# Side-chain chemistry of a minibinder against ribosomal protein uL22c

The helical face of large ribosomal subunit protein uL22c poses a problem of mixed chemistry. Aliphatic side chains and tyrosines lie among charged residues, so a binder must cover nonpolar surface without leaving buried polar groups unpaired. All structures and binding outcomes here are computational predictions, not experimental measurements.

Target sequence: MLKKKKTEVYASGQHISISDDKARRIIDQIRGRSYEETLIILELMSYRACYPILKLVYSAASNARCILGSDKANLVISKAEVNKGTTRKKFQTRARGRSSAIKKATCHITIVVKDISLDEYEDMYPVK

Starting 64-residue minibinder: DDDDEDDRMRYEILLEIFEVAIKKGYKEYAEKQYEKLLELIEESDAFSDEDLEYIESIHEESLQ

A model of the two together, with the target as the first chain:
Amino acid sequence: MLKKKKTEVYASGQHISISDDKARRIIDQIRGRSYEETLIILELMSYRACYPILKLVYSAASNARCILGSDKANLVISKAEVNKGTTRKKFQTRARGRSSAIKKATCHITIVVKDISLDEYEDMYPVK
Amino acid sequence: DDDDEDDRMRYEILLEIFEVAIKKGYKEYAEKQYEKLLELIEESDAFSDEDLEYIESIHEESLQ
Repeated sequence: MLKKKKTEVYASGQHISISDDKARRIIDQIRGRSYEETLIILELMSYRACYPILKLVYSAASNARCILGSDKANLVISKAEVNKGTTRKKFQTRARGRSSAIKKATCHITIVVKDISLDEYEDMYPVK
Repeated sequence: DDDDEDDRMRYEILLEIFEVAIKKGYKEYAEKQYEKLLELIEESDAFSDEDLEYIESIHEESLQ
């Protein structure tokens, strides 16, 4: 009897300091791509907002290596979701020693990677 | 400490990009990533001469 085997892992980031619209535009560029292509694309884009996403992608791949024993070359971005977060307040120092609050959008991002080399079912009698 | 952790994560990401660029034969892009790695190691207190020697060895192998 075959059992379904874990082939996906994720990483999520909470309260990331980018708008959900900007995050979605970046995420749309990487959804469905291989991990290696995703690294190249995000670094090539060079946007300030790409680095939090790049860190999440890296973390998801590290989780896959740790939990699944995966080769990073076999990973793809299988799912990527953005949810609107709370608005954060940031204080900016102004003349005369006063500070002012600036509202900044945040979002929550979840990156799921899948190891395409793994069977989704494991044998019940593994061969050494 | 937090700055060192972030610099270490940035290094790991850049190193992976450098290695992927070498693997795929993107020589000019790989050289650009190598320059970013050198700059990060030079500007940050998180790194030692061993880190520099390591990336130099990878770079030298990529030129063969």

Each trial mutates the parent, meaning the best binder so far.

## Trial 1: Ile13→Val/Val20→Leu

On the binder's first helix, Ile13 rests against target Leu54, Lys55 and Tyr58, and Val20 against target Glu36 and Ile40. The mutations are predicted to be strongly deleterious. Leu20 keeps both partners, but Val13 loses target Lys55, suggesting that it underfills the site.

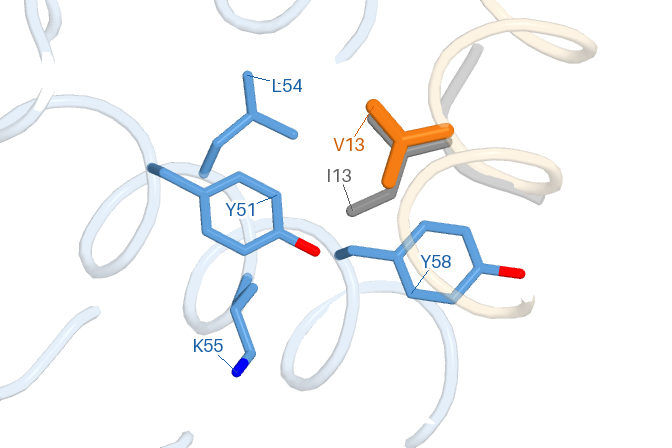
Ile13→Val, with the old side chain gray, the new one orange, and target Tyr51, Leu54, Lys55 and Tyr58 blue. Throughout, dashed lines are the polar contacts of just the one model drawn; only those that persist from model to model count as bonds in the text.

## Trial 2: Arg10→Glu/Glu16→Asp

On the same helix, Arg10 touches target Tyr51, while Glu16 lies against target Tyr35, Leu39, Tyr58 and Lys72. The modelled interaction gets stronger, and this design becomes the parent. Glu10 keeps target Tyr51 and hydrogen-bonds to Tyr47, which binder Leu14 now also touches. Asp16 sheds its packing but retains a hydrogen bond to target Tyr35 and a salt bridge to Lys72. Engaging Tyr47 may explain the gain, although neither mutation is tested alone.

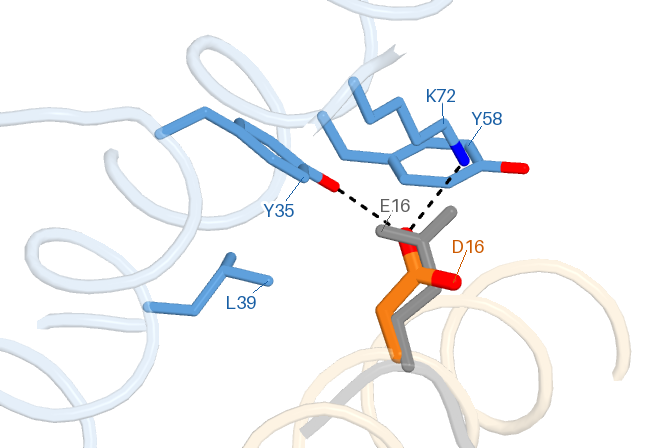
Glu16→Asp beside target Tyr35, Leu39, Tyr58 and Lys72.

## Trial 3: Glu10→Leu/Ile13→Ser

Glu10 contacts target Tyr47 and Tyr51, and Ile13 covers target Leu54, Lys55 and Tyr58. Predicted binding weakens sharply. Leu10 reaches only Tyr51, and Ser13 only Leu54. Leucine's side chain cannot hydrogen-bond and serine buries little surface, so both probably contribute.

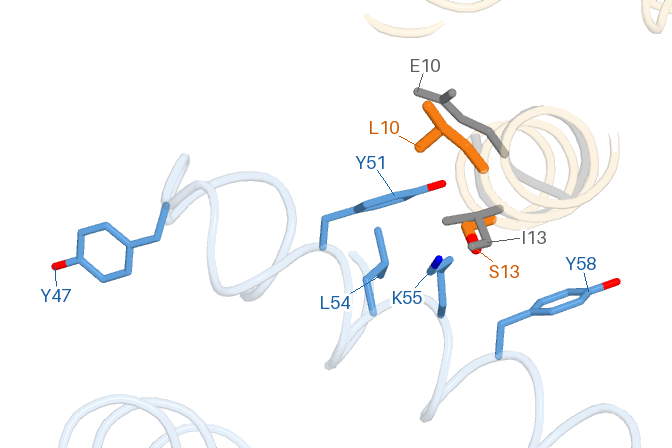
Glu10→Leu/Ile13→Ser with target Tyr47, Tyr51, Leu54, Lys55 and Tyr58.

## Trial 4: Ile13→Lys/Lys32→Tyr

Ile13 sits among target Leu54, Lys55 and Tyr58, whereas Lys32, on the binder's second helix, has no stable partner. The pair is predicted to be highly deleterious. Neither new residue can be placed reliably, but forcing a charge against target Leu54, next to positive Lys55, is a plausible cause.

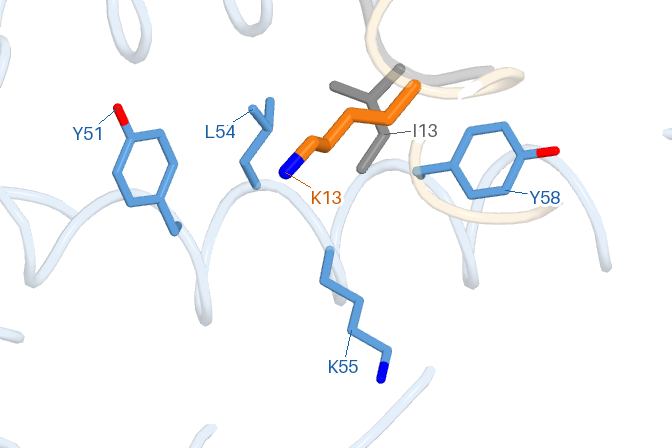
Ile13→Lys near target Tyr51, Leu54, Lys55 and Tyr58.

## Trial 5: Glu10→Val/Ile13→Ala

Glu10 supplies the hydrogen bond to target Tyr47, and Ile13 spans target Leu54, Lys55 and Tyr58. The modelled interaction gets much weaker. Val10 touches target Tyr51 and Lys55 but not Tyr47, and Ala13 loses Lys55. Nonpolar character alone appears insufficient at these positions.

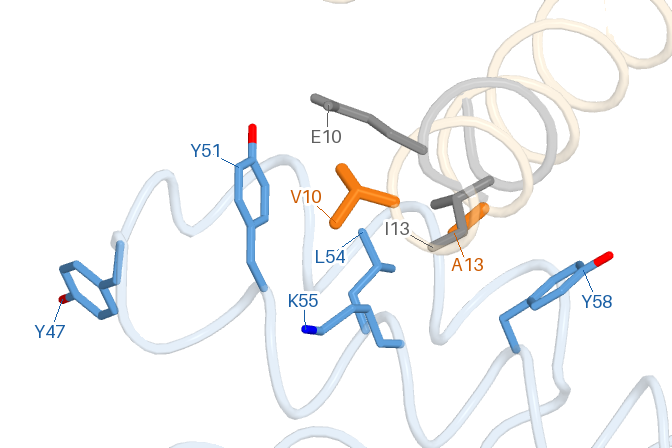
Glu10→Val/Ile13→Ala facing target Tyr47, Tyr51, Leu54, Lys55 and Tyr58.

## Trial 6: Asp16→Phe/Ile17→Ala

Asp16 bonds to target Tyr35 and Lys72, and its neighbour Ile17 leans on target Leu39 and Glu43. The predicted effect is severely deleterious. The new geometry is too uncertain to assign contacts, though phenylalanine cannot replace a carboxylate's bonds and alanine would probably leave a gap.

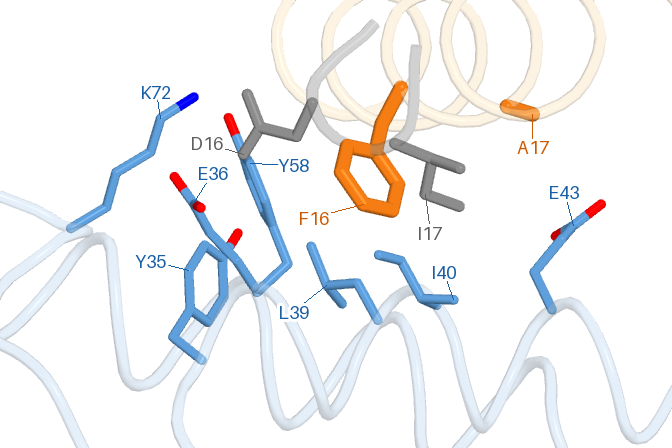
Asp16→Phe/Ile17→Ala amid target residues including Tyr35, Leu39, Glu43 and Lys72.

## Trial 7: Glu12→Val/Gln33→Glu

Glu12, on the first helix, touches target Tyr58, while Gln33, on the second, hydrogen-bonds to target Glu43. The modelled interaction gets weaker. Val12 still meets Tyr58, but Glu33 sets one carboxylate beside another, making repulsion a likely cost.

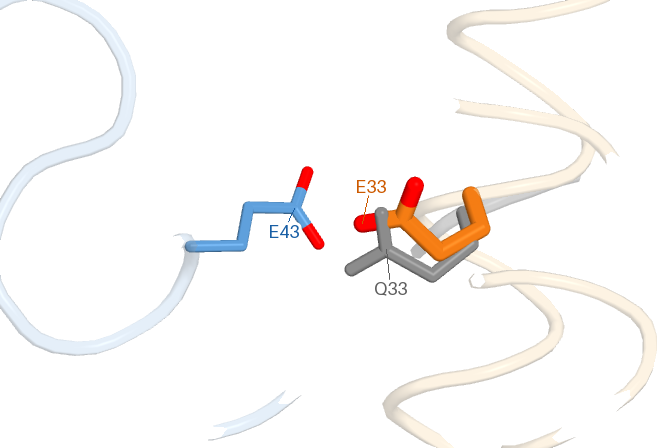
Gln33→Glu opposite target Glu43.

## Trial 8: Glu12→Gly/Gln33→Asn

The same two residues, partners of target Tyr58 and Glu43 respectively, are shortened. This is predicted to be neutral, and the parent is retained. Both replacements only graze their partners, so these contacts seem dispensable in this parent. Binder Asp6 loses its salt bridge to target Lys55 both here and in trial 7, which argues against that loss causing the earlier decline.

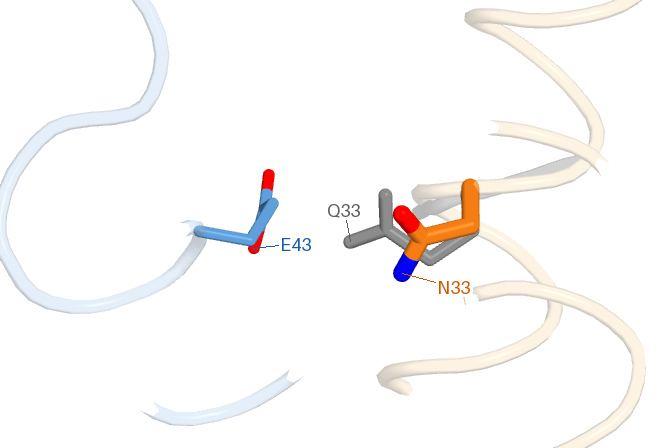
Gln33→Asn beside target Glu43.

## Trial 9: Asp3→Gln/Tyr29→Ile

Asp3, near the binder's N terminus, makes no persistent contact. Tyr29, on the second helix, covers target Ile40, Glu43 and Leu44 and hydrogen-bonds to Glu43. The mutations are predicted to be beneficial, and both are carried forward. Ile29 keeps only Ile40 and Leu44, Gln3 finds no steady partner, and binder Ile17 gains target Tyr47. A compact aliphatic residue may suit this patch better, although an effect of removing the Asp3 charge cannot be excluded.

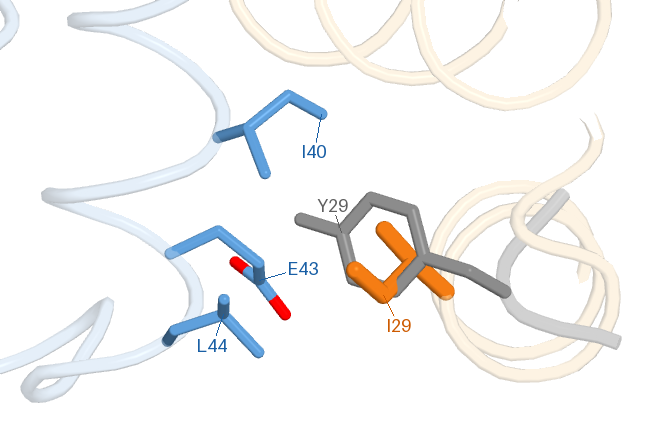
Tyr29→Ile with target Ile40, Glu43 and Leu44.

## Trial 10: Asp6→Glu/Lys36→Arg

Asp6, on the first helix, now only brushes target Tyr51. Lys36, on the second, forms a salt bridge with target Glu43 and touches Tyr47. The modelled interaction strengthens, giving a new parent. Glu6 pairs with target Lys55, plausibly through its longer reach. Arg36 keeps both of lysine's contacts, although it approaches the like-charged target Arg48. Either mutation could account for the gain.

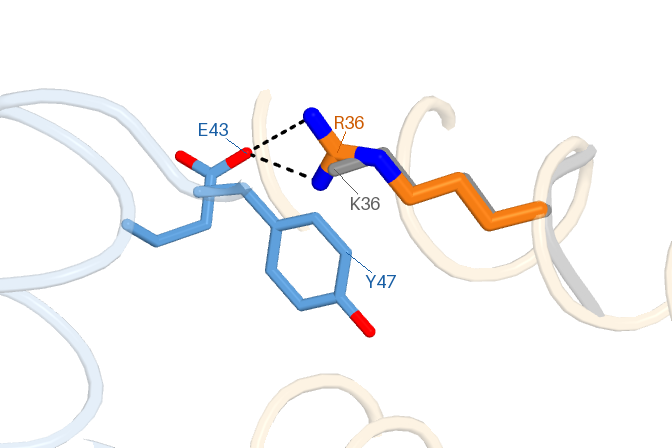
Lys36→Arg alongside target Glu43 and Tyr47.

## Trial 11: Ile13→Met/Lys32→Gln

Ile13 now contacts target Tyr51, Leu54, Lys55 and Tyr58, while Lys32 scarcely reaches target Glu43. A strongly deleterious effect is predicted. Both replacements keep the same partners, so their contacts do not explain the result. Flexible methionine may fit less snugly, and binder Glu10 and Gln33 also lose some packing.

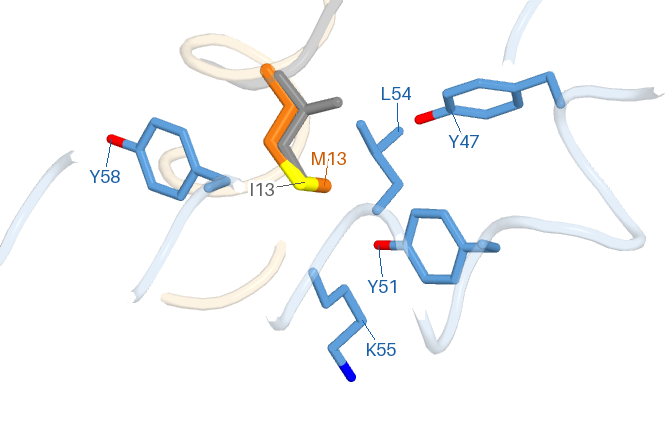
Ile13→Met among target Tyr47, Tyr51, Leu54, Lys55 and Tyr58.

## Trial 12: Glu12→Asp/Leu14→Phe

On the first helix, Glu12 lies against target Tyr58 and Leu14 against target Tyr47. The modelled interaction becomes far weaker. Asp12 adds a hydrogen bond to Tyr58 and Phe14 keeps Tyr47, but binder Glu10 loses the salt bridge it makes to target Arg48 in the parent, and binder Ile13 loses target Tyr51. The bulkier ring may displace its neighbours.

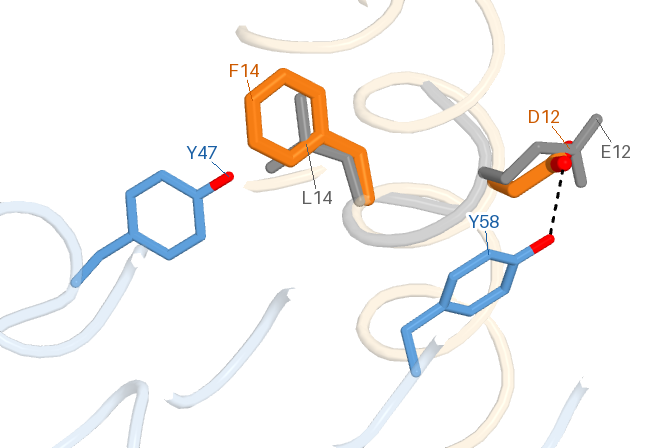
Glu12→Asp/Leu14→Phe with target Tyr47 and Tyr58.

## Trial 13: Glu12→Asn/Ile17→Ser

Glu12 touches target Tyr58, and Ile17 fits among target Leu39, Glu43 and Tyr47. The pair is predicted to be deleterious. Asn12 preserves its contact, whereas Ser17 only skims Leu39, pointing to lost nonpolar packing as the likelier cause.

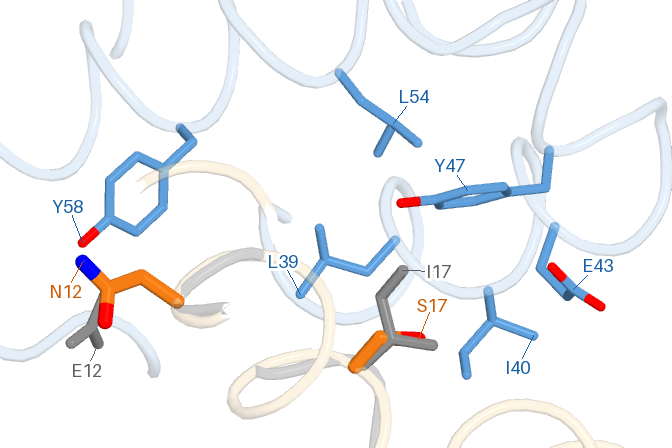
Glu12→Asn/Ile17→Ser near target residues including Leu39, Glu43, Tyr47 and Tyr58.

## Trial 14: Glu10→Asp/Ile17→Phe

Glu10 bonds to target Tyr47 and Arg48, while Ile17 covers target Leu39, Glu43 and Tyr47. Modelled binding is greatly weakened. Asp10 trades both bonds for a hydrogen bond to target Tyr51, and Phe17 extends its contacts to target Leu54. Aspartate may be too short, phenylalanine too large, or both.

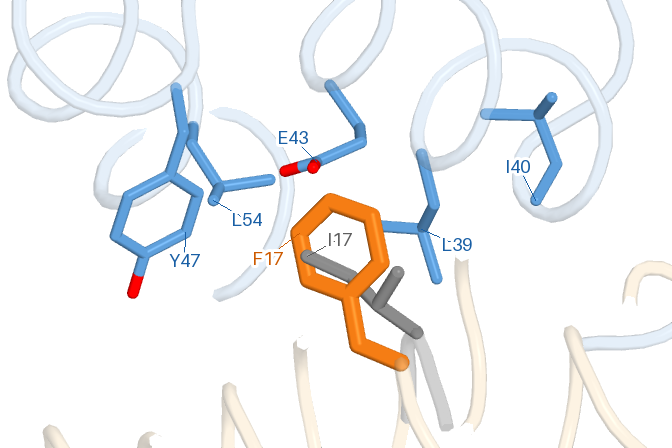
Ile17→Phe against target Leu39, Ile40, Glu43, Tyr47 and Leu54.

## Trial 15: Glu12→Asp/Ile13→Leu

Both original residues touch target Tyr58, and Ile13 also meets target Tyr51, Leu54 and Lys55. The mutations are predicted to be highly deleterious. Asp12 again hydrogen-bonds to Tyr58, but Leu13 loses Tyr51, and binder Glu10 loses its bonds to target Tyr47 and Arg48. Moving the side-chain branch may shift the helix, though Asp12, shared with trial 12, could also be responsible.

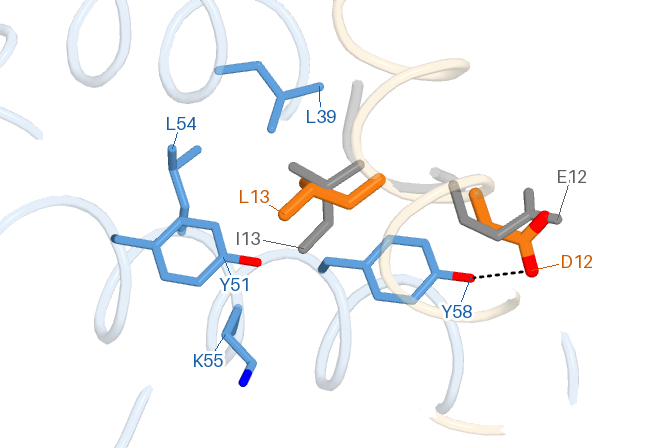
Glu12→Asp/Ile13→Leu with target Leu39, Tyr51, Leu54, Lys55 and Tyr58.

## Trial 16: Ile17→Val/Gln33→Leu

Ile17 contacts target Leu39, Glu43 and Tyr47, and Gln33 donates a hydrogen bond to the same glutamate. The modelled interaction gets much weaker. Val17 retains only Leu39, and Leu33 hardly meets Glu43. Because the smaller Ser17 accompanies a milder decline, lost bulk is probably not the whole explanation, and leucine beside a carboxylate may add to the cost.

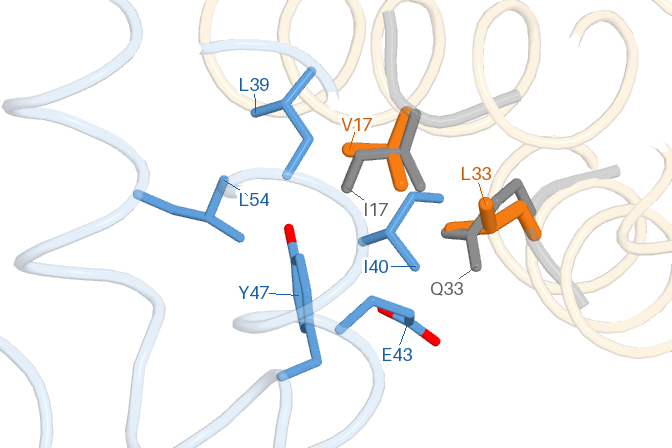
Ile17→Val/Gln33→Leu facing target Leu39, Ile40, Glu43, Tyr47 and Leu54.

## Trial 17: Glu10→Arg/Val20→Ala

Glu10 engages target Tyr47, Arg48 and Tyr51, while Val20 rests on target Glu36 and Ile40. The predicted effect is deleterious. Ala20 keeps both partners with less bulk, and the restored Arg10 touches only Tyr51. Losing the glutamate's polar bonds is a likely cause, consistent with trial 2.

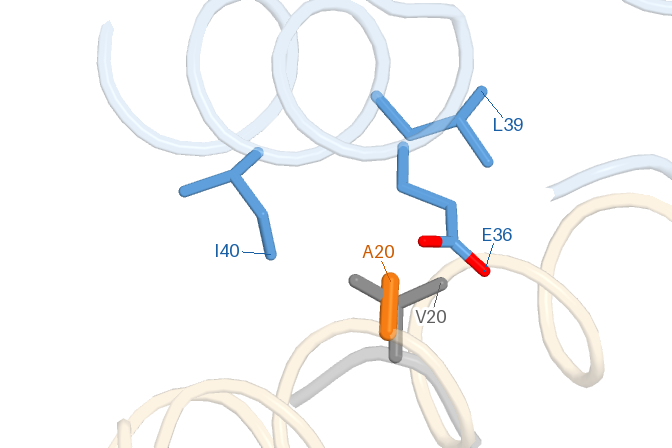
Val20→Ala beside target Glu36, Leu39 and Ile40.

## The resulting design and the preferences of the site

The best design comes from trial 10 and carries Asp3→Gln/Asp6→Glu/Arg10→Glu/Glu16→Asp/Tyr29→Ile/Lys36→Arg. Its interface is predicted with confidence, and its modelled interaction is far stronger than that of the starting design.

Final sequence: DDQDEEDRMEYEILLDIFEVAIKKGYKEIAEKQYERLLELIEESDAFSDEDLEYIESIHEESLQ

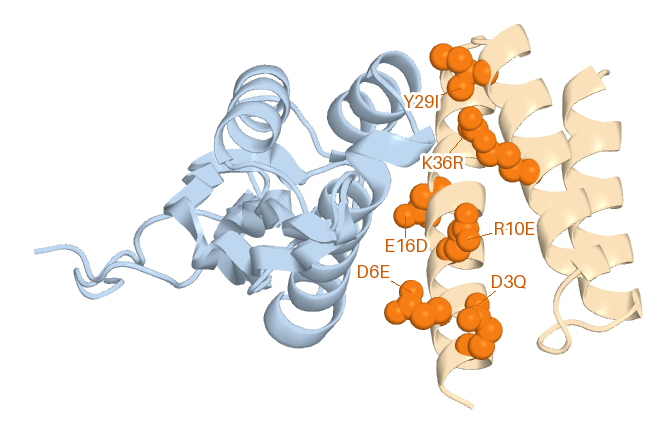
The final complex, with the target pale blue, the binder pale orange and side chains that differ from the start as orange spheres.

Because mutations come in pairs, preferences at single positions remain inferences. The predictions favor a nonpolar core of binder Ile13, against target Tyr51, Leu54, Lys55 and Tyr58, and binder Ile17, against target Leu39, Glu43 and Tyr47. Every design replacing either isoleucine has weaker predicted binding. Binder Met9, Leu14, Val20 and Ile29 extend this surface.

Around the core, the predictions favor complementary charges of suitable length: binder Glu6 for target Lys55, binder Glu10 for target Arg48 and the Tyr47 hydroxyl, binder Asp16 for target Lys72 and the Tyr35 hydroxyl, binder Lys23 for target Glu36, and binder Arg36 for target Glu43. A neutral amide appears to suit binder position 33. The predictions disfavor an acid facing target Glu43, loss of the glutamate at binder position 10, and smaller, larger, polar or differently branched substitutes for the core isoleucines, even those that touch as many target residues.